# Designing a minibinder for chorismate mutase

The target is chorismate mutase from Euryarchaeota.

Target sequence: MESSLETLREEINGIDENIICLLSKRMEVAKKIAALKKEKGIPVEDRARERTLFLKLENEARRNNLDEKFVSELFGAIISHSKNIQNNILEEQK

Starting binder: SKKAELAKKIFKALIDIEELFAELSKEEMSEEDFEEIEKMIDELLEAIRAYAKEEGDDEDEEEDYIILTAMTERLEEILDKLEEAKAKKKAKKQ

Folding the sequences together gives this model.
């Protein structure tokens, strides 16, 4: 079933809004995780856990027919930004 | 197959790490104990990445997804325990 160009543009706009909403929710969860790590004395940075996460993301990319390099680069930016925010918040609370 | 042989080696390595960690954690783990486990984890991550890149039978894409998921979930459990052990050691020094 094919849709008009206008309908497809509306669909992409809606998808983009959902992506932004999910990124916001991801950031809030990441902040909660950072707060728990501070409470328990666990470092925010963890190279092995990050490598494990990227293996999982690449596995999900394959399952969803997405280019693995694209997904890795996208989440690289997301995670880098998330860690930056988490570190700033933890430093301000000291 | 080559992919199946890699999977067997990876699950054996997971078991080996779990058993060594259980033995070492009977007492307070030293910095050398943590370094040993972390080196094994680094080698395991490289092996899991090799498994993920190894060409498998296209008919088994769902099986490969499930197997890789099991590997990464089990590794995350090891990482959780390692974090707890590190947190306990840091708390005792304070």
């Amino acid at each position: 079933m094919e849709s008009s160009l206008e309908t497809l543009r509306e669909e992409i706009n809606g998808i983009d809004e959902n992506i932004i909403c999910l990124l916001s929710k991801r950031m809030e969860v990441a902040k909660k995780i950072a707060a728990l790590k501070k409470e328990k004395g666990i470092p925010v940075e963890d190279r092995a856990r990050e490598r494990t996460l990227f293996l999982k993301l690449e596995n999900e990319a394959r399952r969803n027919n997405l280019d693995e390099k694209f997904v890795s680069e996208l989440f690289g930016a997301i995670i880098s930004h998330s860690k930056n925010i988490q570190n700033n918040i933890l430093e301000e609370q000291k | 197959s080559k992919k199946a042989e890699l999977a067997k080696k990876i699950f054996k390595a997971l078991i080996d790490i779990e058993e060594l960690f259980a033995e070492l954690s009977k007492e307070e783990m030293s910095e050398e104990d943590f370094e040993e486990i972390e080196k094994m984890i680094d080698e395991l991550l490289e092996a899991i990445r090799a498994y993920a890149k190894e060409e498998g039978d296209d008919e088994d894409e769902e099986e490969d997804y499930i197997i890789l998921t099991a590997m990464t979930e089990r590794l995350e459990e090891i990482l959780d325990k390692l974090e707890e052990a590190k947190a306990k050691k840091k708390a005792k020094k304070q």

None of these binders has been made or tested; every structure and outcome is computed.

## I48M, T72I and E83D

The starting binder is the first incumbent, the design to beat. Its I48 rests on target L55, and its T72 on target T52 and K56. Its E83 touches target I42 and salt-bridges target R49, close to the like-charged D46. Is binding preserved, improved or reduced after these swaps?

Prediction: Improved, and this candidate becomes the incumbent. M48 and D83 keep the old partners, while I72 lies against target L55 and K56. More hydrophobic cover for L55 may help, though no swap is tested alone.

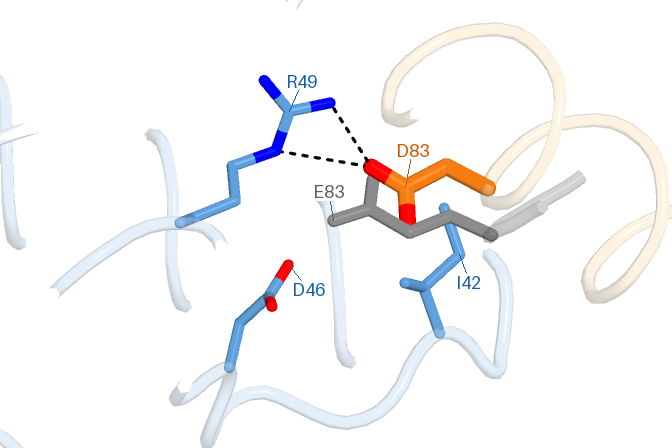
E83D with target I42, D46 and R49; in close-ups, the old side chain is gray, the new one orange and target residues blue. Here and below, any dashes link polar atoms that lie close in one sampled model; some don't hold up in repeat predictions, and the text doesn't count them.

## Y65F and D80T

Binder Y65 lies across target N59, E60 and R63, hydrogen-bonding to E60 and making a backbone hydrogen bond with N59. Binder D80 salt-bridges target R49. Are these swaps good or bad for binding?

Prediction: Very bad. F65 keeps the packing but lacks the hydroxyl to bond with target E60, and T80 only grazes target R49. Either lost polar contact could be responsible.

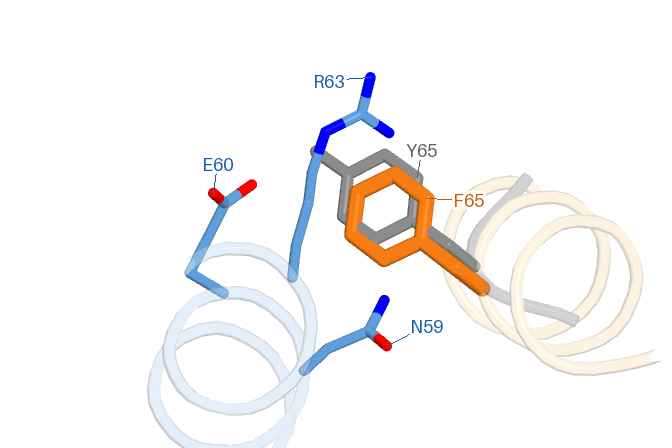
Y65F beside target N59, E60 and R63.

## D42I and Y65L

Binder D42 salt-bridges target R51, and Y65 spans target N59, E60 and R63. Does the binder hold the target better with these swaps?

Prediction: No, far worse. I42 merely brushes target A48 and R51, L65 packs only against target R63, and the binder shifts. Aliphatic side chains probably cannot replace the polar anchoring at these sites.

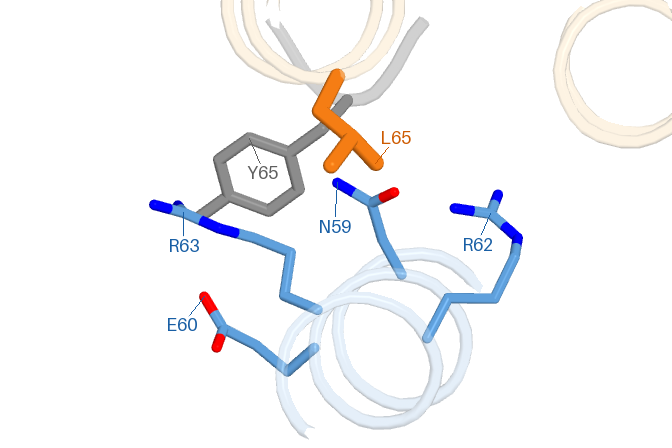
Y65L with target N59, E60, R62 and R63.

## A52H and K90A

Binder A52 scarcely reaches target L55 and R62, while K90 rests on target G41. Do these swaps preserve, improve or reduce binding?

Prediction: They improve it, giving a new incumbent. H52 fits against target E58, N59 and R62 and hydrogen-bonds to R62 and E68. A90 still touches target G41. Histidine filling an underused polar site is the likelier cause, though the swaps are not separated.

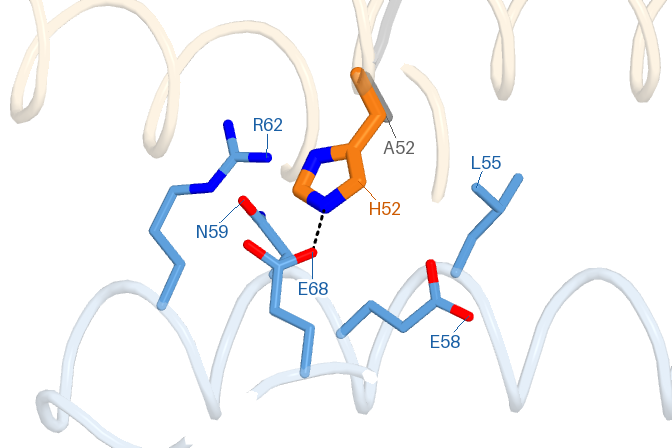
A52H among target L55, E58, N59, R62 and E68.

## D42E, L45D and D83P

Binder D42 pairs with target R51, L45 nestles against target A48, R51 and T52, and D83 meets target I42 and R49. Is this combination good or bad for binding?

Prediction: Very bad. No reliable bound arrangement emerges, so contacts cannot explain the result. A charge in a hydrophobic position and a proline in a helix are both plausible causes.

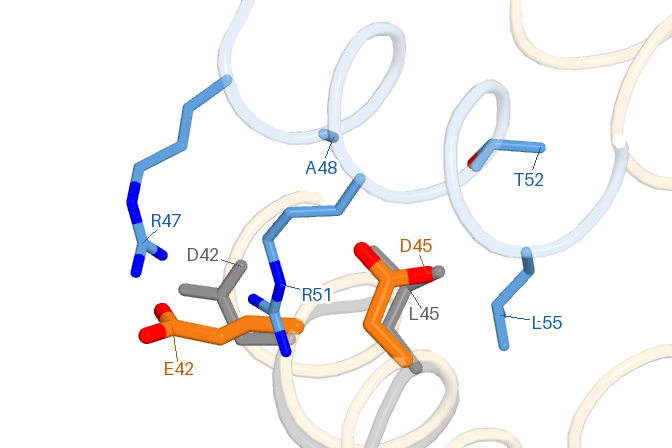
L45D and D42E, laid onto the earlier design's pose, with target R47, A48, R51, T52 and L55.

## I66D and T69S

Binder I66 has no lasting target contact, and T69 hydrogen-bonds to target N59. Does this candidate bind better?

Prediction: No, about the same, so the incumbent stays. Serine keeps the hydroxyl and the bond, suggesting that threonine's methyl adds little. D66 stays out of the interface.

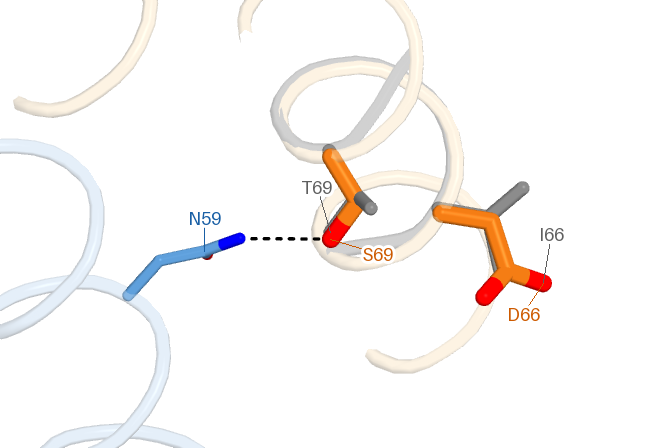
T69S and I66D with target N59.

## K8A and I66D

Neither K8, on the binder's first helix, nor I66, on its third, steadily touches the target. Is binding preserved, improved or reduced?

Prediction: Preserved, with no change of incumbent. Neither replacement engages the target, which probably explains the tolerance.

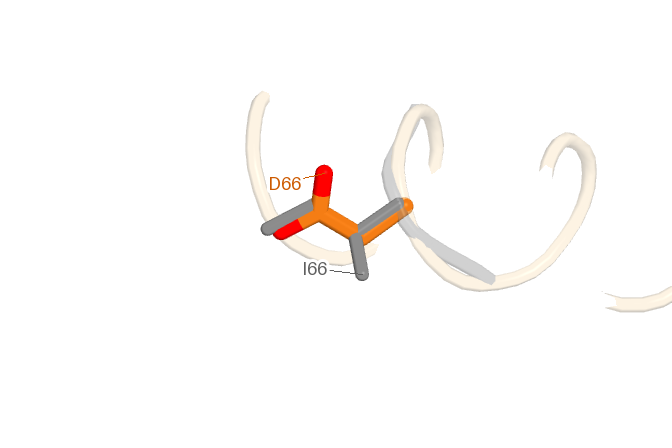
I66D, with no target residue near enough to draw.

## M48Y and D83Y

Binder M48 covers target L55, while D83 touches target I42 and pairs with target R49. Are tyrosines here good or bad for binding?

Prediction: Very bad. Y48 still meets target L55, but Y83 has no stable partner, and binder A90 leaves target G41. The lost salt bridge may matter, as may a ring too bulky for position 48.

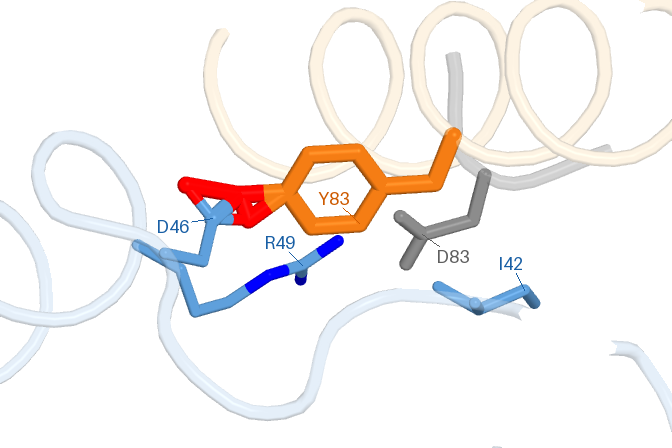
D83Y with target I42, D46 and R49.

## Y65K, L79V and D83N

Binder Y65 spans target N59, E60 and R63. L79 packs against target A48 and R49, with a backbone hydrogen bond to the latter, and D83 salt-bridges that arginine. Do these swaps give better binding?

Prediction: No, far worse. K65 loses target E60 and lies against target R62 and R63, whose charge it shares. V79 reaches only target R49, and N83 trades the salt bridge for a hydrogen bond to target D46. The damage is probably spread over several sites.

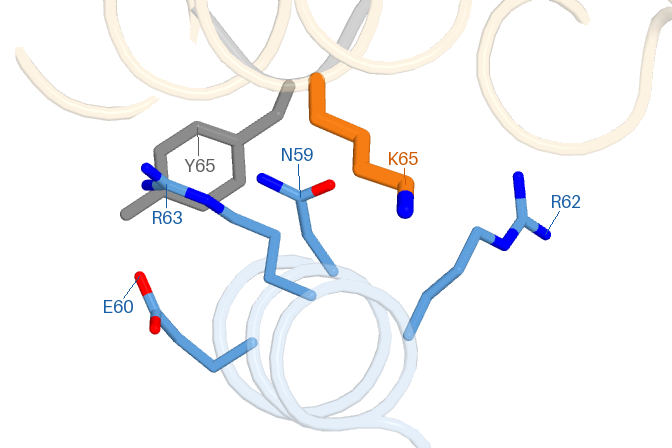
Y65K with target N59, E60, R62 and R63.

## T69K and L79F

Binder T69 hydrogen-bonds to target N59, and L79 sits against target A48 and R49. Is binding preserved, improved or reduced by this pair?

Prediction: Preserved, and the incumbent stays. K69 hardly reaches target N59, while F79 keeps leucine's contacts and adds target T52. Either both changes are minor, or the extra packing offsets the lost bond.

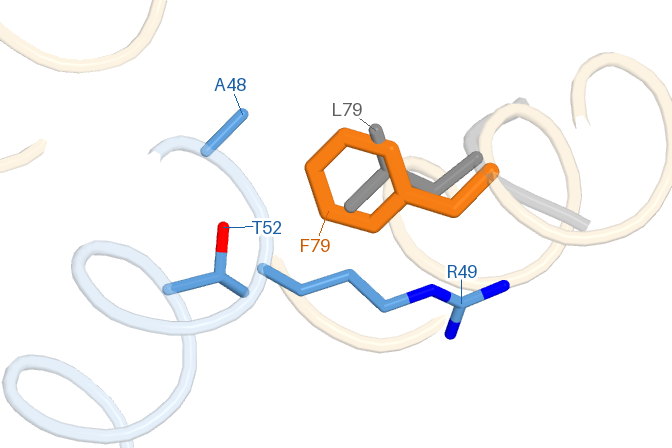
L79F with target A48, R49 and T52.

## D33E, A47L and K86H

Binder D33 and A47 make no steady target contact, and K86 just skims target P43. Is this set good or bad for binding?

Prediction: Neither, so it is not adopted. E33 and L47 remain unengaged. H86 settles against target P43, but this loop contact at the edge appears to add little.

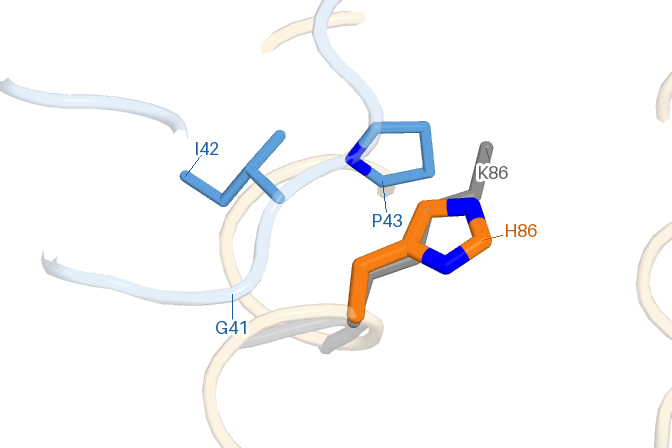
K86H beside target G41, I42 and P43.

## M48Y and L68S

Binder M48 rests on target L55, and L68 on target N59. Does the binder do better with these swaps?

Prediction: No, far worse. Y48 gains a hydrogen bond to target N59, but S68 almost loses touch with that residue, and binder Y65 loses its backbone bond to it. Both M48Y candidates fare badly, which casts suspicion on the ring without isolating it.

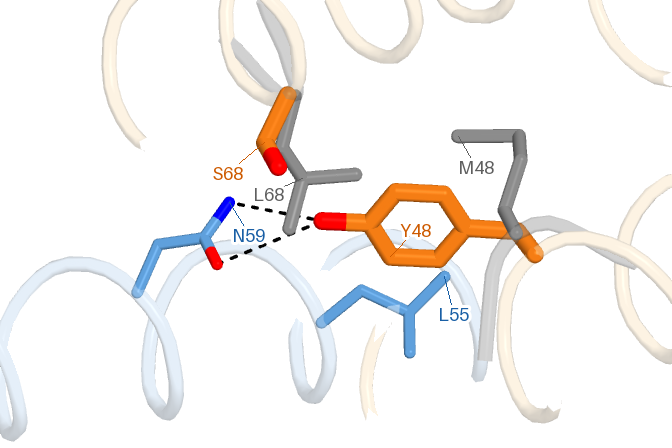
M48Y and L68S with target L55 and N59.

## D42E, R49A and Y65I

Binder D42 pairs with target R51. Binder R49 lies on target L55 and salt-bridges target E58, while Y65 spans target N59, E60 and R63. Do the swaps preserve, improve or reduce binding?

Prediction: They reduce it sharply, and the binder cannot be placed with confidence. Removing the arginine and tyrosine together may strip away too much anchoring. D42E is in both candidates without a reliable pose, so it too is suspect.

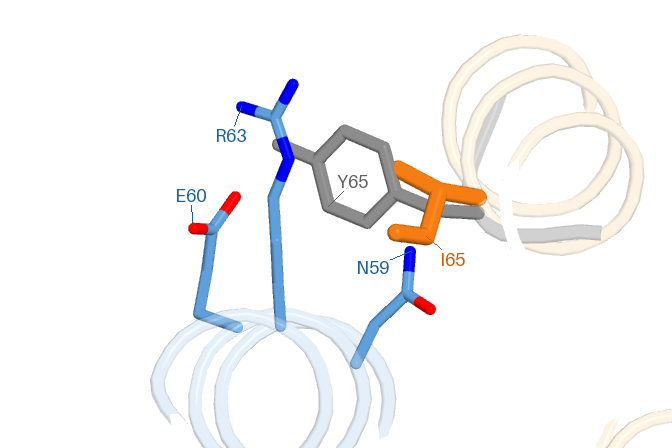
Y65I, laid onto the earlier design's pose, with target N59, E60 and R63.

## L45P and L68T

Binder L45 contacts target A48, R51 and T52, and L68 leans on target N59. Are these swaps good or bad for binding?

Prediction: Bad. P45 retains only target R51. T68 still meets target N59, but binder Y65 loses its backbone bond there. Proline probably both covers less surface and strains the helix.

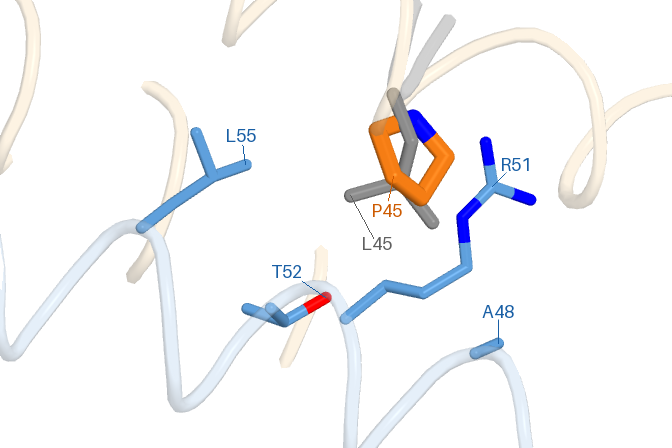
L45P with target A48, R51, T52 and L55.

## L45D and D83L

Binder L45 fills the patch at target A48, R51 and T52, while D83 meets target I42 and R49. Is binding better with these swaps?

Prediction: No, worse. D45 salt-bridges target R51 but leaves A48 and T52, and binder E46 loses its own bridge to R51. L83 keeps only target I42. The new ion pair seems to displace an existing one at the expense of packing.

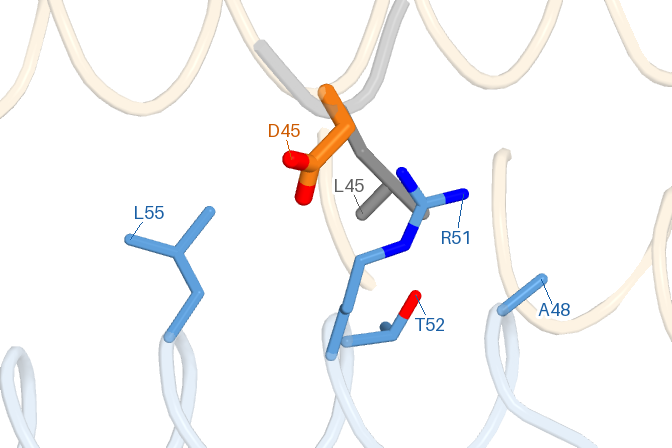
L45D with target A48, R51, T52 and L55.

## I72Y and L75T

Binder I72 lies against target L55 and K56, and L75 against target T52. Is binding preserved, improved or reduced?

Prediction: Reduced. Y72 keeps only target K56, and T75 barely reaches target T52. Binder Y65 and T69 also lose their hydrogen bonds with target N59, suggesting a poorer fit along the helix.

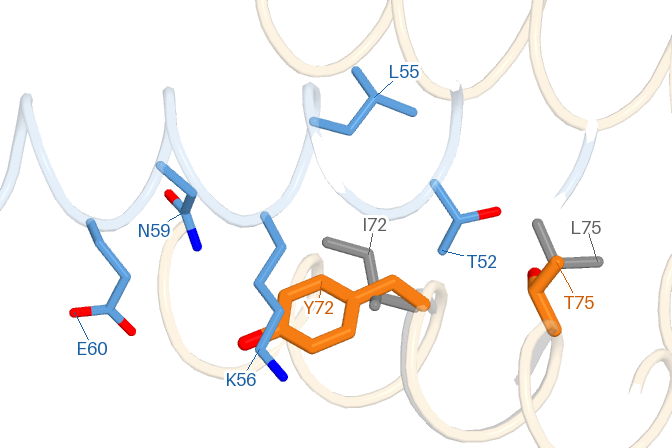
I72Y and L75T with target T52, L55, K56, N59 and E60.

## L45F, R49E and L79E

Binder L45 touches target A48, R51 and T52, binder R49 meets target L55 and E58, and L79 rests on target A48 and R49. Is this trio good or bad for binding?

Prediction: Bad. E79 gains a salt bridge to target R49 and a hydrogen bond to target T52, while F45 lies on target R51 and L55. Binder E49 disengages, plausibly repelled by target E58, and nothing covers target A48 from positions 45 or 79.

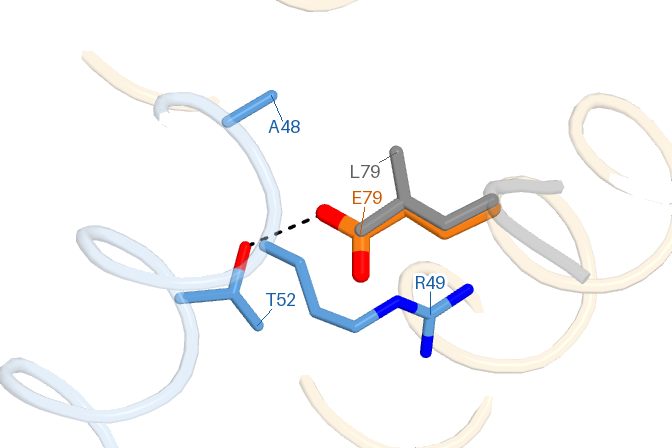
L79E with target A48, R49 and T52.

## L45E, Y65I and I72L

Binder L45 sits on target A48, R51 and T52, Y65 on target N59, E60 and R63, and I72 on target L55 and K56. Does this candidate bind better?

Prediction: No, worse. E45 salt-bridges target R51 and hydrogen-bonds to target T52, and L72 keeps isoleucine's partners. I65, however, loses target E60, and binder E62 loses its bridge to target R63. These losses probably outweigh the new bonds.

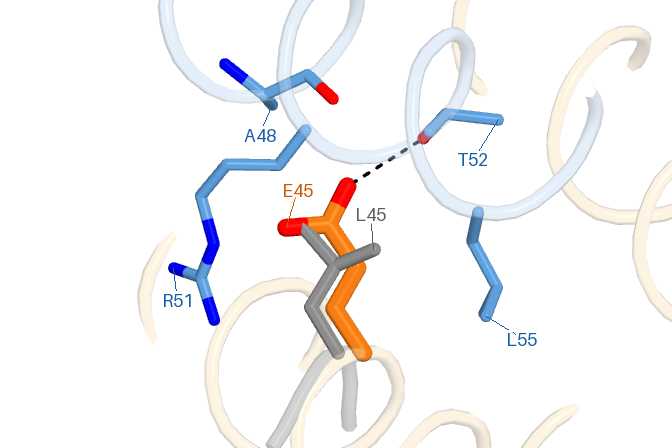
L45E with target A48, R51, T52 and L55.

## L45I, L68V and D80L

Binder L45 packs against target A48, R51 and T52, L68 touches target N59, and D80 pairs with target R49. Is binding preserved, improved or reduced?

Prediction: Reduced. I45 misses target T52, V68 still reaches target N59, and L80 only skims target R49. The lost salt bridge may contribute, as may β-branched side chains, which suit helices less well than leucine.

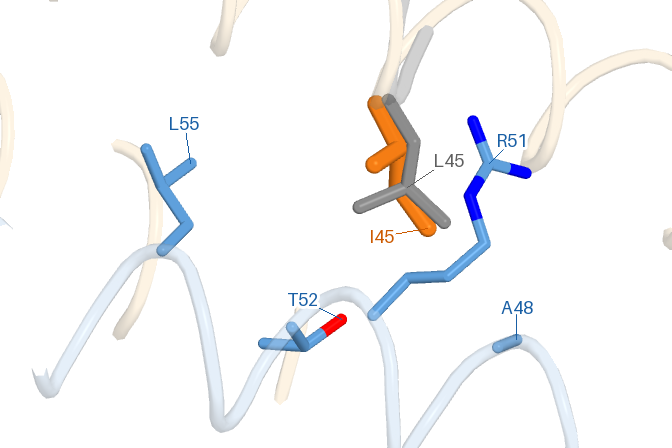
L45I with target A48, R51, T52 and L55.

## The final design

The best design carries I48M, T72I and E83D, followed by A52H and K90A. It is predicted to bind far better than the start, with a confidently modelled interface.

Final binder: SKKAELAKKIFKALIDIEELFAELSKEEMSEEDFEEIEKMIDELLEAMRAYHKEEGDDEDEEEDYIILTAMIERLEEILDKLDEAKAKKAAKKQ

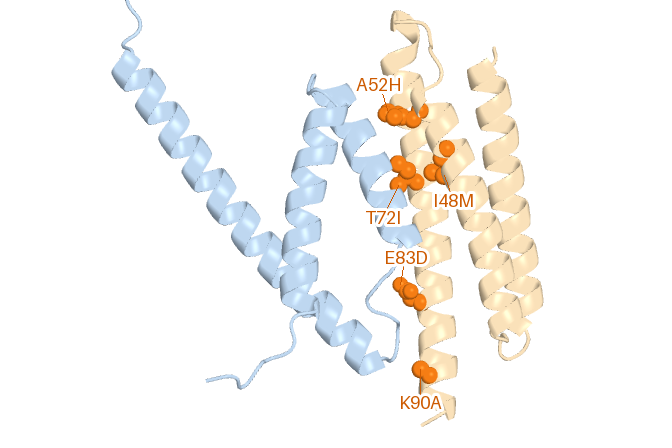
The final complex, with the target pale blue, the binder pale orange and side chains that differ from the start as orange spheres.

## What does this target want from a binder?

Because the swaps come in groups, these preferences are inferences. The predictions favor an aliphatic core on the binder's second and third helices: L45, L75 and L79 over target A48 and T52, M48 and I72 around target L55, and L68 against target N59. Position 79 also appears to accept phenylalanine.

Around that core, they favor matched polar side chains. Binder H52 hydrogen-bonds to target R62 and E68, and Y65 to target E60. Binder D42 and E46 pair with target R51, D80 and D83 with target R49, E76 with target K56, and E62 with target R63. Binder R49 supplies the positive partner for target E58. Binder positions 8, 33, 47, 66, 69 and 86 look more forgiving.

The predictions argue against replacing binder L45 or Y65, shrinking L68, putting tyrosine at 48 or proline in the helices, and giving up established salt bridges. Here, a new polar contact is not predicted to pay off when existing packing and charge pairs are lost along with it.